# A minibinder sheet against a stress-response A/B barrel protein

The target, a stress-response A/B barrel domain-containing protein from Streptosporangiales: MIYHQVRLAMKPDAPEDQVQHALDLMRTLGEKLDVVEFFMVGRDFGGEFHYGAMYALKDIDAFRTYMYDPLHRQIDAIGLPLTANMISQDLTDDPDPEIGAKIAQVHTDRFSDHPELLGLVESLDAYEGSGVPTDDSKPQS

The starting minibinder, 77 residues long: DFLDEVEEELEEFFEEFPEPLYWDIDDGFFVAVLKLPDGRYQGVDAEFEDPDDEEEVEEAEEEFEELVREAAEEARQ

The two are predicted to dock like this:
């Protein structure tokens, strides 16, 4: 099982109706996809974050299907401009010793296939976790 | 096909408005991310259920274009 988890702190000036629209799209994604075993979208308490979501996926193939669904790109388009800080993490009880590298490859492939996502990530004040783009081959200047 | 015609109309529409980071027509929706003149990023979308229902798709396109115009107008104020 792979659990894709996100935690979101919204920008102070994010319109409430747009925040709720983004959360509703996240709920629709979990309801639409047969590969999602269960999910939650809700409020986050005890720290700097306001909202969170978790999607439970049976295996790496289900995880790739979830990550590549067009609705996920719609969520990124609506939600990331509203977000100040984001943590994206993938938790797993899968015993495959290569599972971490496989998860990282899905994230890398998604950014490679949809390079506009790099621009969206730049709209965030902070972005941490397994979903953070990495490219050691690119120059830093 | 009708979505190809809608795509050509949107290409022309976006020539007059803030440069989008991107826009697309996909599985039941229109979507764009705008880099606005005031430096903000803003996402806009509009949904349709049946891509073969030309009236529904056209209504969603009109709603989408209006949302883009509203975002651009607000950023100029």
């Amino acid at each position: 099982m792979i659990y894709h988890q996100v935690r979101l702190a919204m920008k102070p000036d994010a319109p409430e109706d747009q925040v709720q629209h983004a959360l509703d799209l996240m709920r629709t994604l979990g309801e639409k996809l047969d590969v999602v075993e269960f999910f939650m979208v809700g409020r986050d308490f005890g720290g700097e974050f306001h909202y969170g979501a978790m999607y439970a996926l049976k295996d790496i193939d289900a995880f790739r299907t979830y990550m590549y669904d067009p609705l996920h790109r719609q969520i990124d388009a609506i939600g990331l401009p509203l977000t100040a800080n984001m943590i994206s993490q993938d938790l797993t009880d899968d015993p495959d010793p290569e599972i971490g590298a496989k998860i990282a490859q899905v994230h890398t492939d998604r950014f490679s296939d949809h390079p506009e996502l790099l621009g969206l990530v730049e709209s965030l004040d902070a972005y941490e976790g397994s979903g953070v783009p990495t490219d050691d081959s690119k120059p830093q200047s | 096909d009708f979505l190809d015609e809608v795509e050509e109309e949107l290409e022309e529409f976006f020539e007059e408005f803030p440069e989008p980071l991107y826009w697309d027509i996909d599985d039941g929706f229109f979507v764009a991310v705008l880099k606005l003149p005031d430096g903000r990023y803003q996402g806009v979308d509009a949904e349709f259920e049946d891509p073969d229902d030309e009236e529904e798709v056209e209504e969603a396109e009109e709603e989408f274009e209006e949302l883009v115009r509203e975002a651009a107008e607000e950023a100029r104020q």

Three binder strands lay across a helical site on the target. The site combined nonpolar residues (Pro70, Ala77, Ile78, Pro81, Leu120) with polar and charged ones (His21, Arg73, Gln74, Glu116). All structures and binding outcomes here were computed, and none was measured. Each variant was made from the best design so far, called the parent.

## The outer strands of the binding face

Compared with the parent, the binder carrying Leu21→Val/Asp45→Pro showed a large loss of predicted affinity. Binder Leu21, on the first strand, had rested against target Gly119 and Leu120, while Asp45, on the third, had hydrogen-bonded to target His21 and Gln74. The variant could not be placed reliably. Proline lacks both the carboxylate and a backbone NH, which made it a plausible cause.

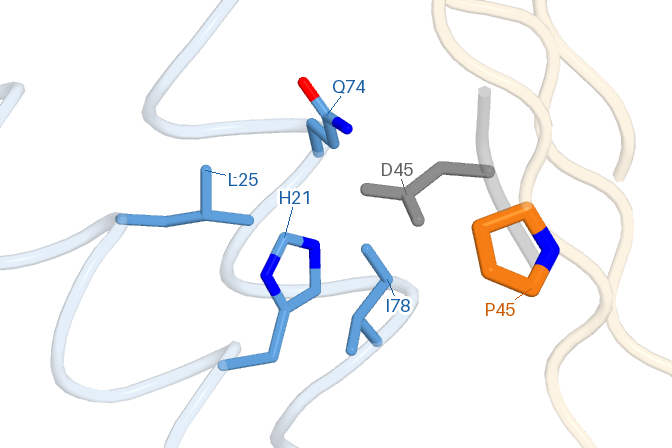
Asp45→Pro, with the old side chain gray, the new one orange, and target His21, Leu25, Gln74 and Ile78 blue. Each close-up shows one of several predicted models, with close polar atoms joined by dashes; the text goes by what most predictions agree on, which may be fewer bonds.

With Tyr22→Asn/Asp26→Leu, affinity was expected to decrease. Binder Asn22 still met target Glu116, but Leu26 gave up target Pro70 and replaced a salt bridge to Arg73 with simple packing. Binder Leu21 also left target Leu120. Losing the charge pair may have contributed.

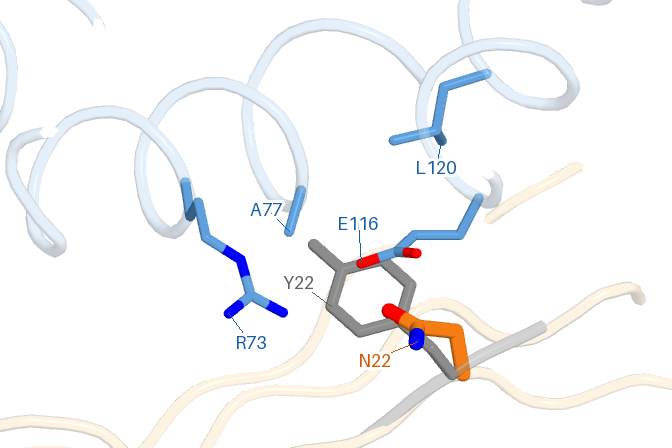
Tyr22→Asn near target Arg73, Ala77, Glu116 and Leu120.

The Trp23→Ile/Gly43→Thr variant was predicted to bind about as well as the parent, which was retained. Binder position 23 hardly engaged the target either way. Where glycine had only skimmed the surface, Thr43 hydrogen-bonded to the backbone of target Ala77 and leaned on Ile78. Binder Tyr22 and Val31 gained packing, but Leu21 and Asp45 lost some, perhaps cancelling the benefit.

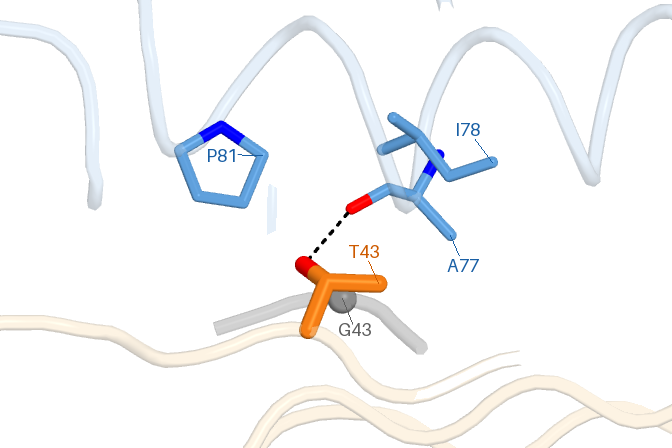
Gly43→Thr beside target Ala77, Ile78 and Pro81.

Asp26→Tyr/Asp45→Asn sent modelled binding far below the parent's, and no dependable pose emerged. Both edits removed a carboxylate, one paired with target Arg73 and the other bonded to target His21 and Gln74. Asparagine preserves aspartate's size but changes its charge and hydrogen bonding, so either it or the bulky tyrosine could have been responsible.

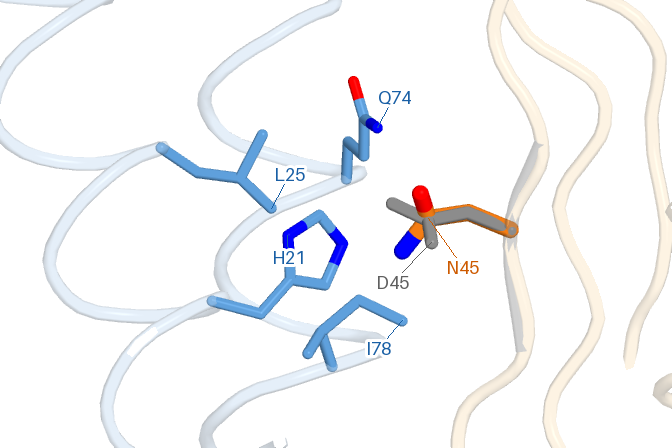
Asp45→Asn, overlaid on the parent's pose, with target His21, Leu25, Gln74 and Ile78.

## Around target Glu116 and Ile78

Tyr22→Ile/Val44→Tyr disfavored predicted binding. Binder position 22 still lay against target Glu116, and position 44, on the third strand, still only grazed target Ile78. The contacts did not explain the decline.

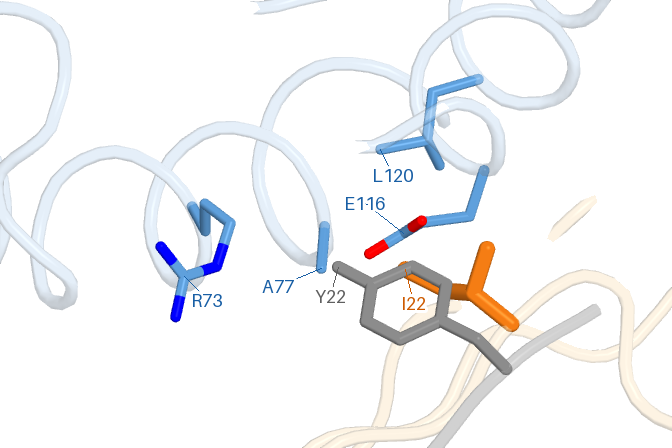
Tyr22→Ile among target Arg73, Ala77, Glu116 and Leu120.

Relative to the parent, the binder carrying Tyr22→Met/Val44→Ile gained predicted affinity, and both edits were carried forward. The contacts with target Glu116 and Ile78 were again unchanged. Flexible methionine may have fitted better than tyrosine, asparagine or isoleucine, or Ile44 may have supported the binder's sheet.

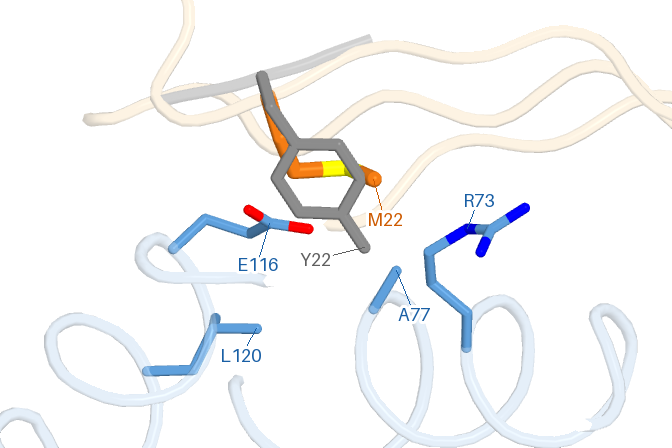
Tyr22→Met among target Arg73, Ala77, Glu116 and Leu120.

With Gly43→Pro/Ile44→Ala, affinity was expected to fall. Binder Pro43 pressed on target Ile78 and Pro81 more than glycine had, Met22 and Val31 added contacts, and position 44 stayed peripheral. Proline and alanine suit strands less well than isoleucine does, so a cost to the sheet may have outweighed the extra packing.

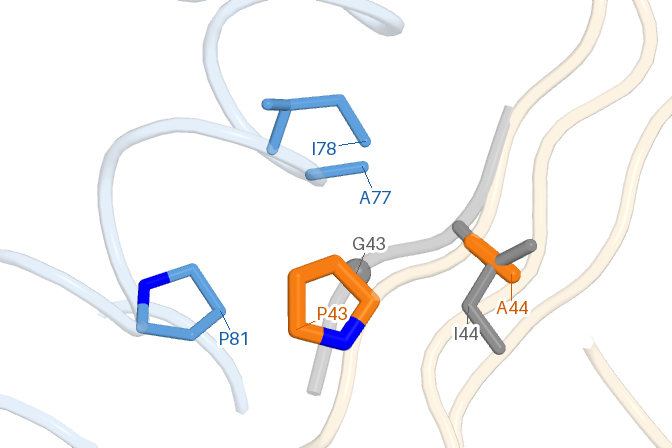
Gly43→Pro/Ile44→Ala beside target Ala77, Ile78 and Pro81.

The Leu21→Gln/Met22→Arg variant was modelled as less able to bind. Binder Arg22 formed a salt bridge with target Glu116, but Gln21 lost leucine's packing against target Glu116 and Leu120. An exposed charge pair may have been poor compensation for two nonpolar side chains.

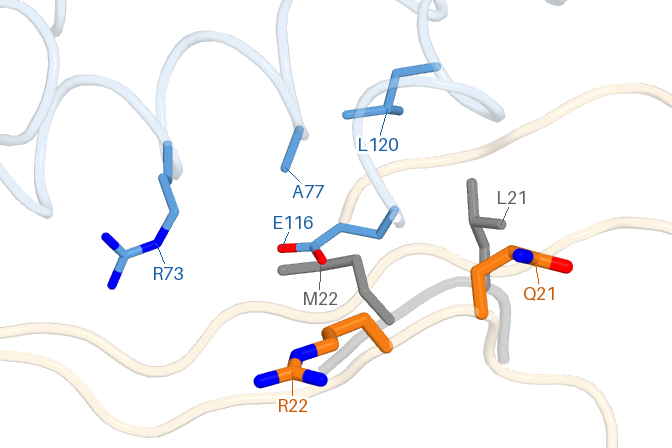
Leu21→Gln/Met22→Arg with target Arg73, Ala77, Glu116 and Leu120.

## The carboxylates facing target His21 and Arg73

Leu21→Phe/Asp45→Glu brought computed binding sharply down from the parent's level. Binder Phe21 added contact with target Gly119, and Glu45 kept aspartate's partners, target His21, Gln74 and Ile78. Nothing in those contacts accounted for the loss, although the larger side chains may have strained the fit.

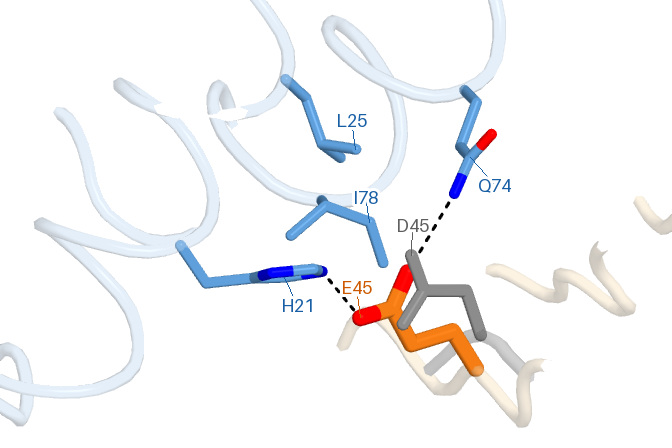
Asp45→Glu facing target His21, Leu25, Gln74 and Ile78.

Leu21→Val/Asp24→Glu favored predicted binding, and this variant became the parent. Binder Val21 withdrew from target Leu120 and only brushed Glu116, while Glu24 kept the salt bridge to target Arg73. Binder Met22 now reached target Ala77, and Tyr41 reached target Leu120. The smaller residue or the longer acid may have let the sheet settle differently. Valine's presence here also suggested that Pro45 had driven the first variant's loss.

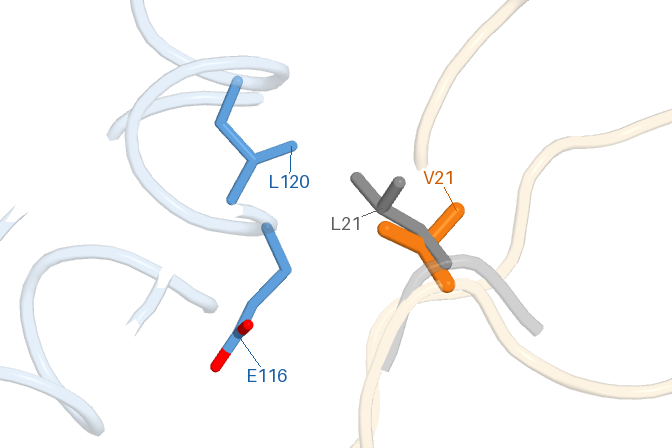
Leu21→Val near target Glu116 and Leu120.

## The middle strand and its neighbors

Against the new parent, the binder carrying Asp26→Trp/Phe29→Thr lost predicted affinity. In this parent, Asp26 touched only target Pro70, and tryptophan extended that contact to Leu71 and Gln74. Binder Thr29 hydrogen-bonded to target Gln74 but lost the ring's contact with Pro70. That loss, or repulsion as binder Glu24 approached target Glu116, could have outweighed the gains.

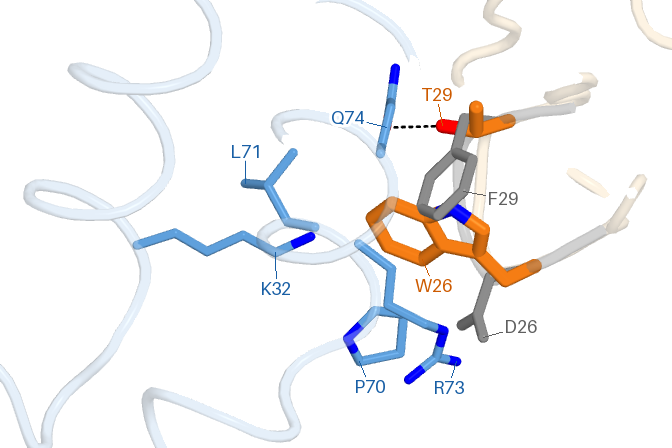
Asp26→Trp/Phe29→Thr with target Lys32, Pro70, Leu71, Arg73 and Gln74.

Following Phe29→Met/Ile44→Phe, affinity was expected to drop. Binder Met29 retained target Pro70 and Gln74 as partners, and position 44 remained marginal, so the contacts gave no clear reason. A flat ring at 29 may cover the target's proline better than a flexible chain does.

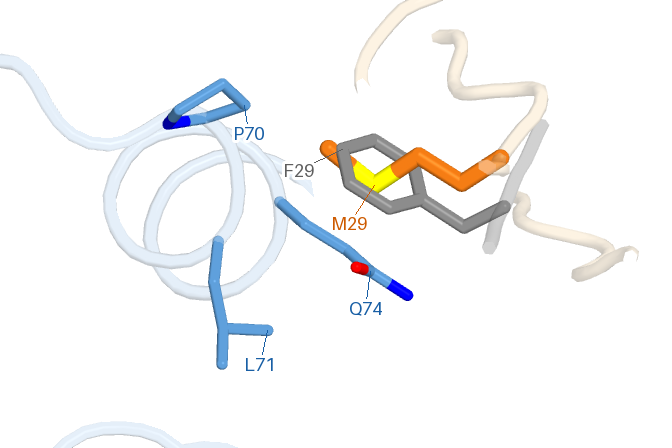
Phe29→Met against target Pro70, Leu71 and Gln74.

The Met22→Arg/Val33→Phe variant was predicted to be far less able to bind. Binder Arg22 left target Ala77, paired with Glu116 and hydrogen-bonded to the backbone of Asp113. Binder Phe33 spread beyond valine's partners, target Ala77 and Leu120, to Arg73, Glu116 and Leu117. Meanwhile, binder Tyr41 lost target Pro81 and Ser123, suggesting that the added bulk had displaced that end of the interface.

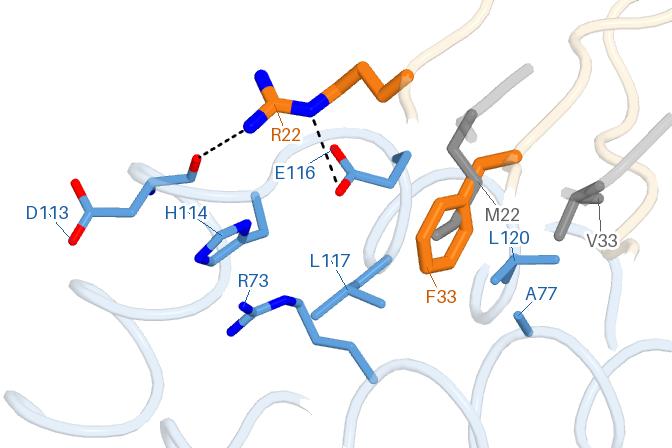
Met22→Arg/Val33→Phe with target Arg73, Ala77, Asp113, His114, Glu116, Leu117 and Leu120.

Phe29→Leu/Ile44→Thr put modelled binding far below the parent's and left the bound arrangement uncertain. Leucine removed the binder's ring from target Pro70 and Gln74, while threonine made position 44 more polar. Since Ile44 had scarcely met the target, any effect there may have acted through the binder's fold.

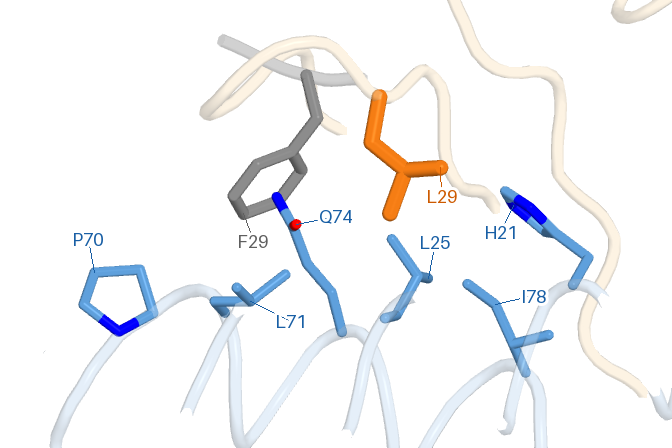
Phe29→Leu with target His21, Leu25, Pro70, Leu71, Gln74 and Ile78.

Tyr41→Glu/Glu47→Leu, at opposite ends of the third strand, strongly disfavored predicted binding. Binder Glu41 kept target Pro81 but lost Leu120 and Ser123, and Leu47 could not preserve the hydrogen bond to target Gln74. Putting a charge on a largely nonpolar patch and a hydrocarbon beside an amide may both have hurt.

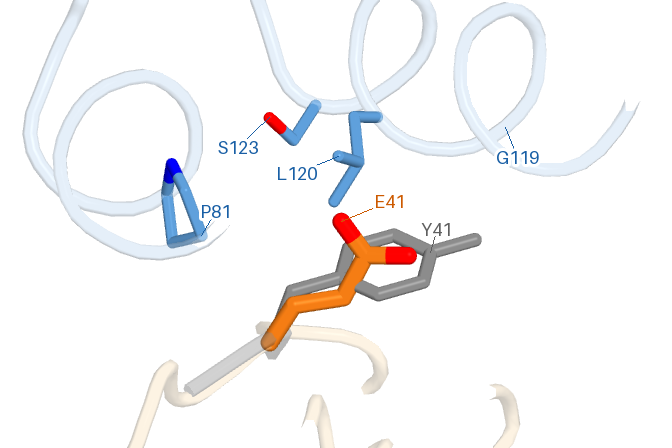
Tyr41→Glu near target Pro81, Gly119, Leu120 and Ser123.

Compared with the parent, the binder carrying Phe29→Ile/Gln42→Glu showed lower computed affinity. Binder Ile29 still met target Pro70 and Gln74, and position 42 still only skimmed target Pro81. Binder Asp27 gained a salt bridge to target Lys32, while Met22 lost target Ala77. The result again fitted a preference for phenylalanine at 29, though the added charge at 42 could also have mattered.

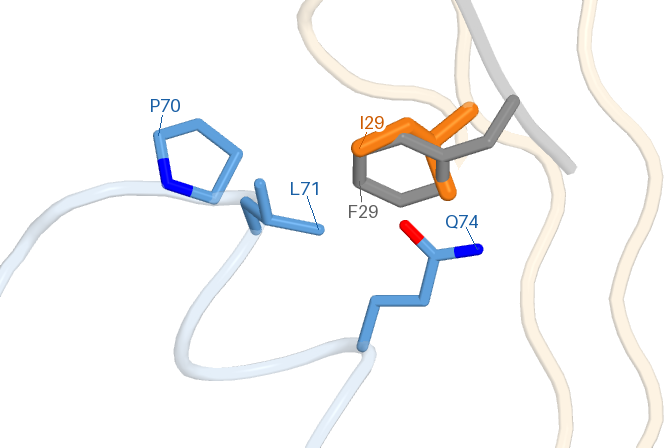
Phe29→Ile against target Pro70, Leu71 and Gln74.

## The interface as a whole

The best design carried Leu21→Val/Tyr22→Met/Asp24→Glu/Val44→Ile and was predicted to bind far better than the starting design, with a confidently modelled interface.

Its sequence: DFLDEVEEELEEFFEEFPEPVMWEIDDGFFVAVLKLPDGRYQGIDAEFEDPDDEEEVEEAEEEFEELVREAAEEARQ

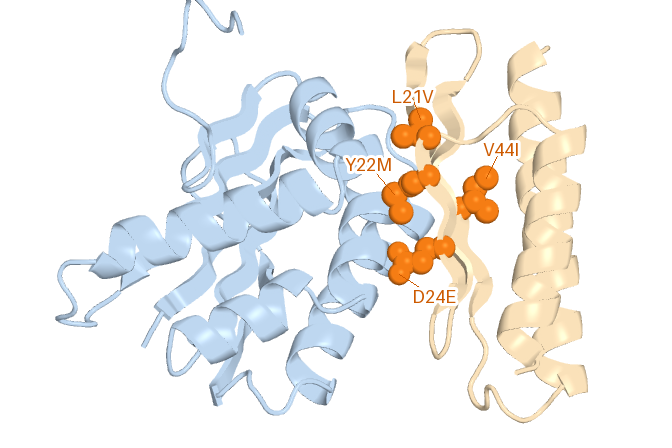
The final complex, with the target pale blue, the binder pale orange and the side chains changed from the start as orange spheres.

Because edits always came in pairs, preferences at single positions remained inferences. The predictions favored a nonpolar middle strand, with binder Phe29 over target Pro70 and Gln74, Val31 against target Gln74, and a compact Val33 at target Ala77 and Leu120. On either side, they favored a flexible Met22 against target Ala77 and Glu116, and an aromatic Tyr41 across target Pro81, Leu120 and Ser123. Binder acids supplied the polar contacts: Glu24 to target Arg73, Asp45 to target His21 and Gln74, and Glu47 to target Gln74.

The predictions disfavored every variant that replaced binder Asp26, Phe29 or Asp45, even conservatively at 45. They also disfavored variants with proline in the third strand, arginine at 22 or a bulky ring at 33. Additional contacts often brought no predicted gain, whereas the improved variants kept the existing polar contacts and adjusted side-chain size and shape.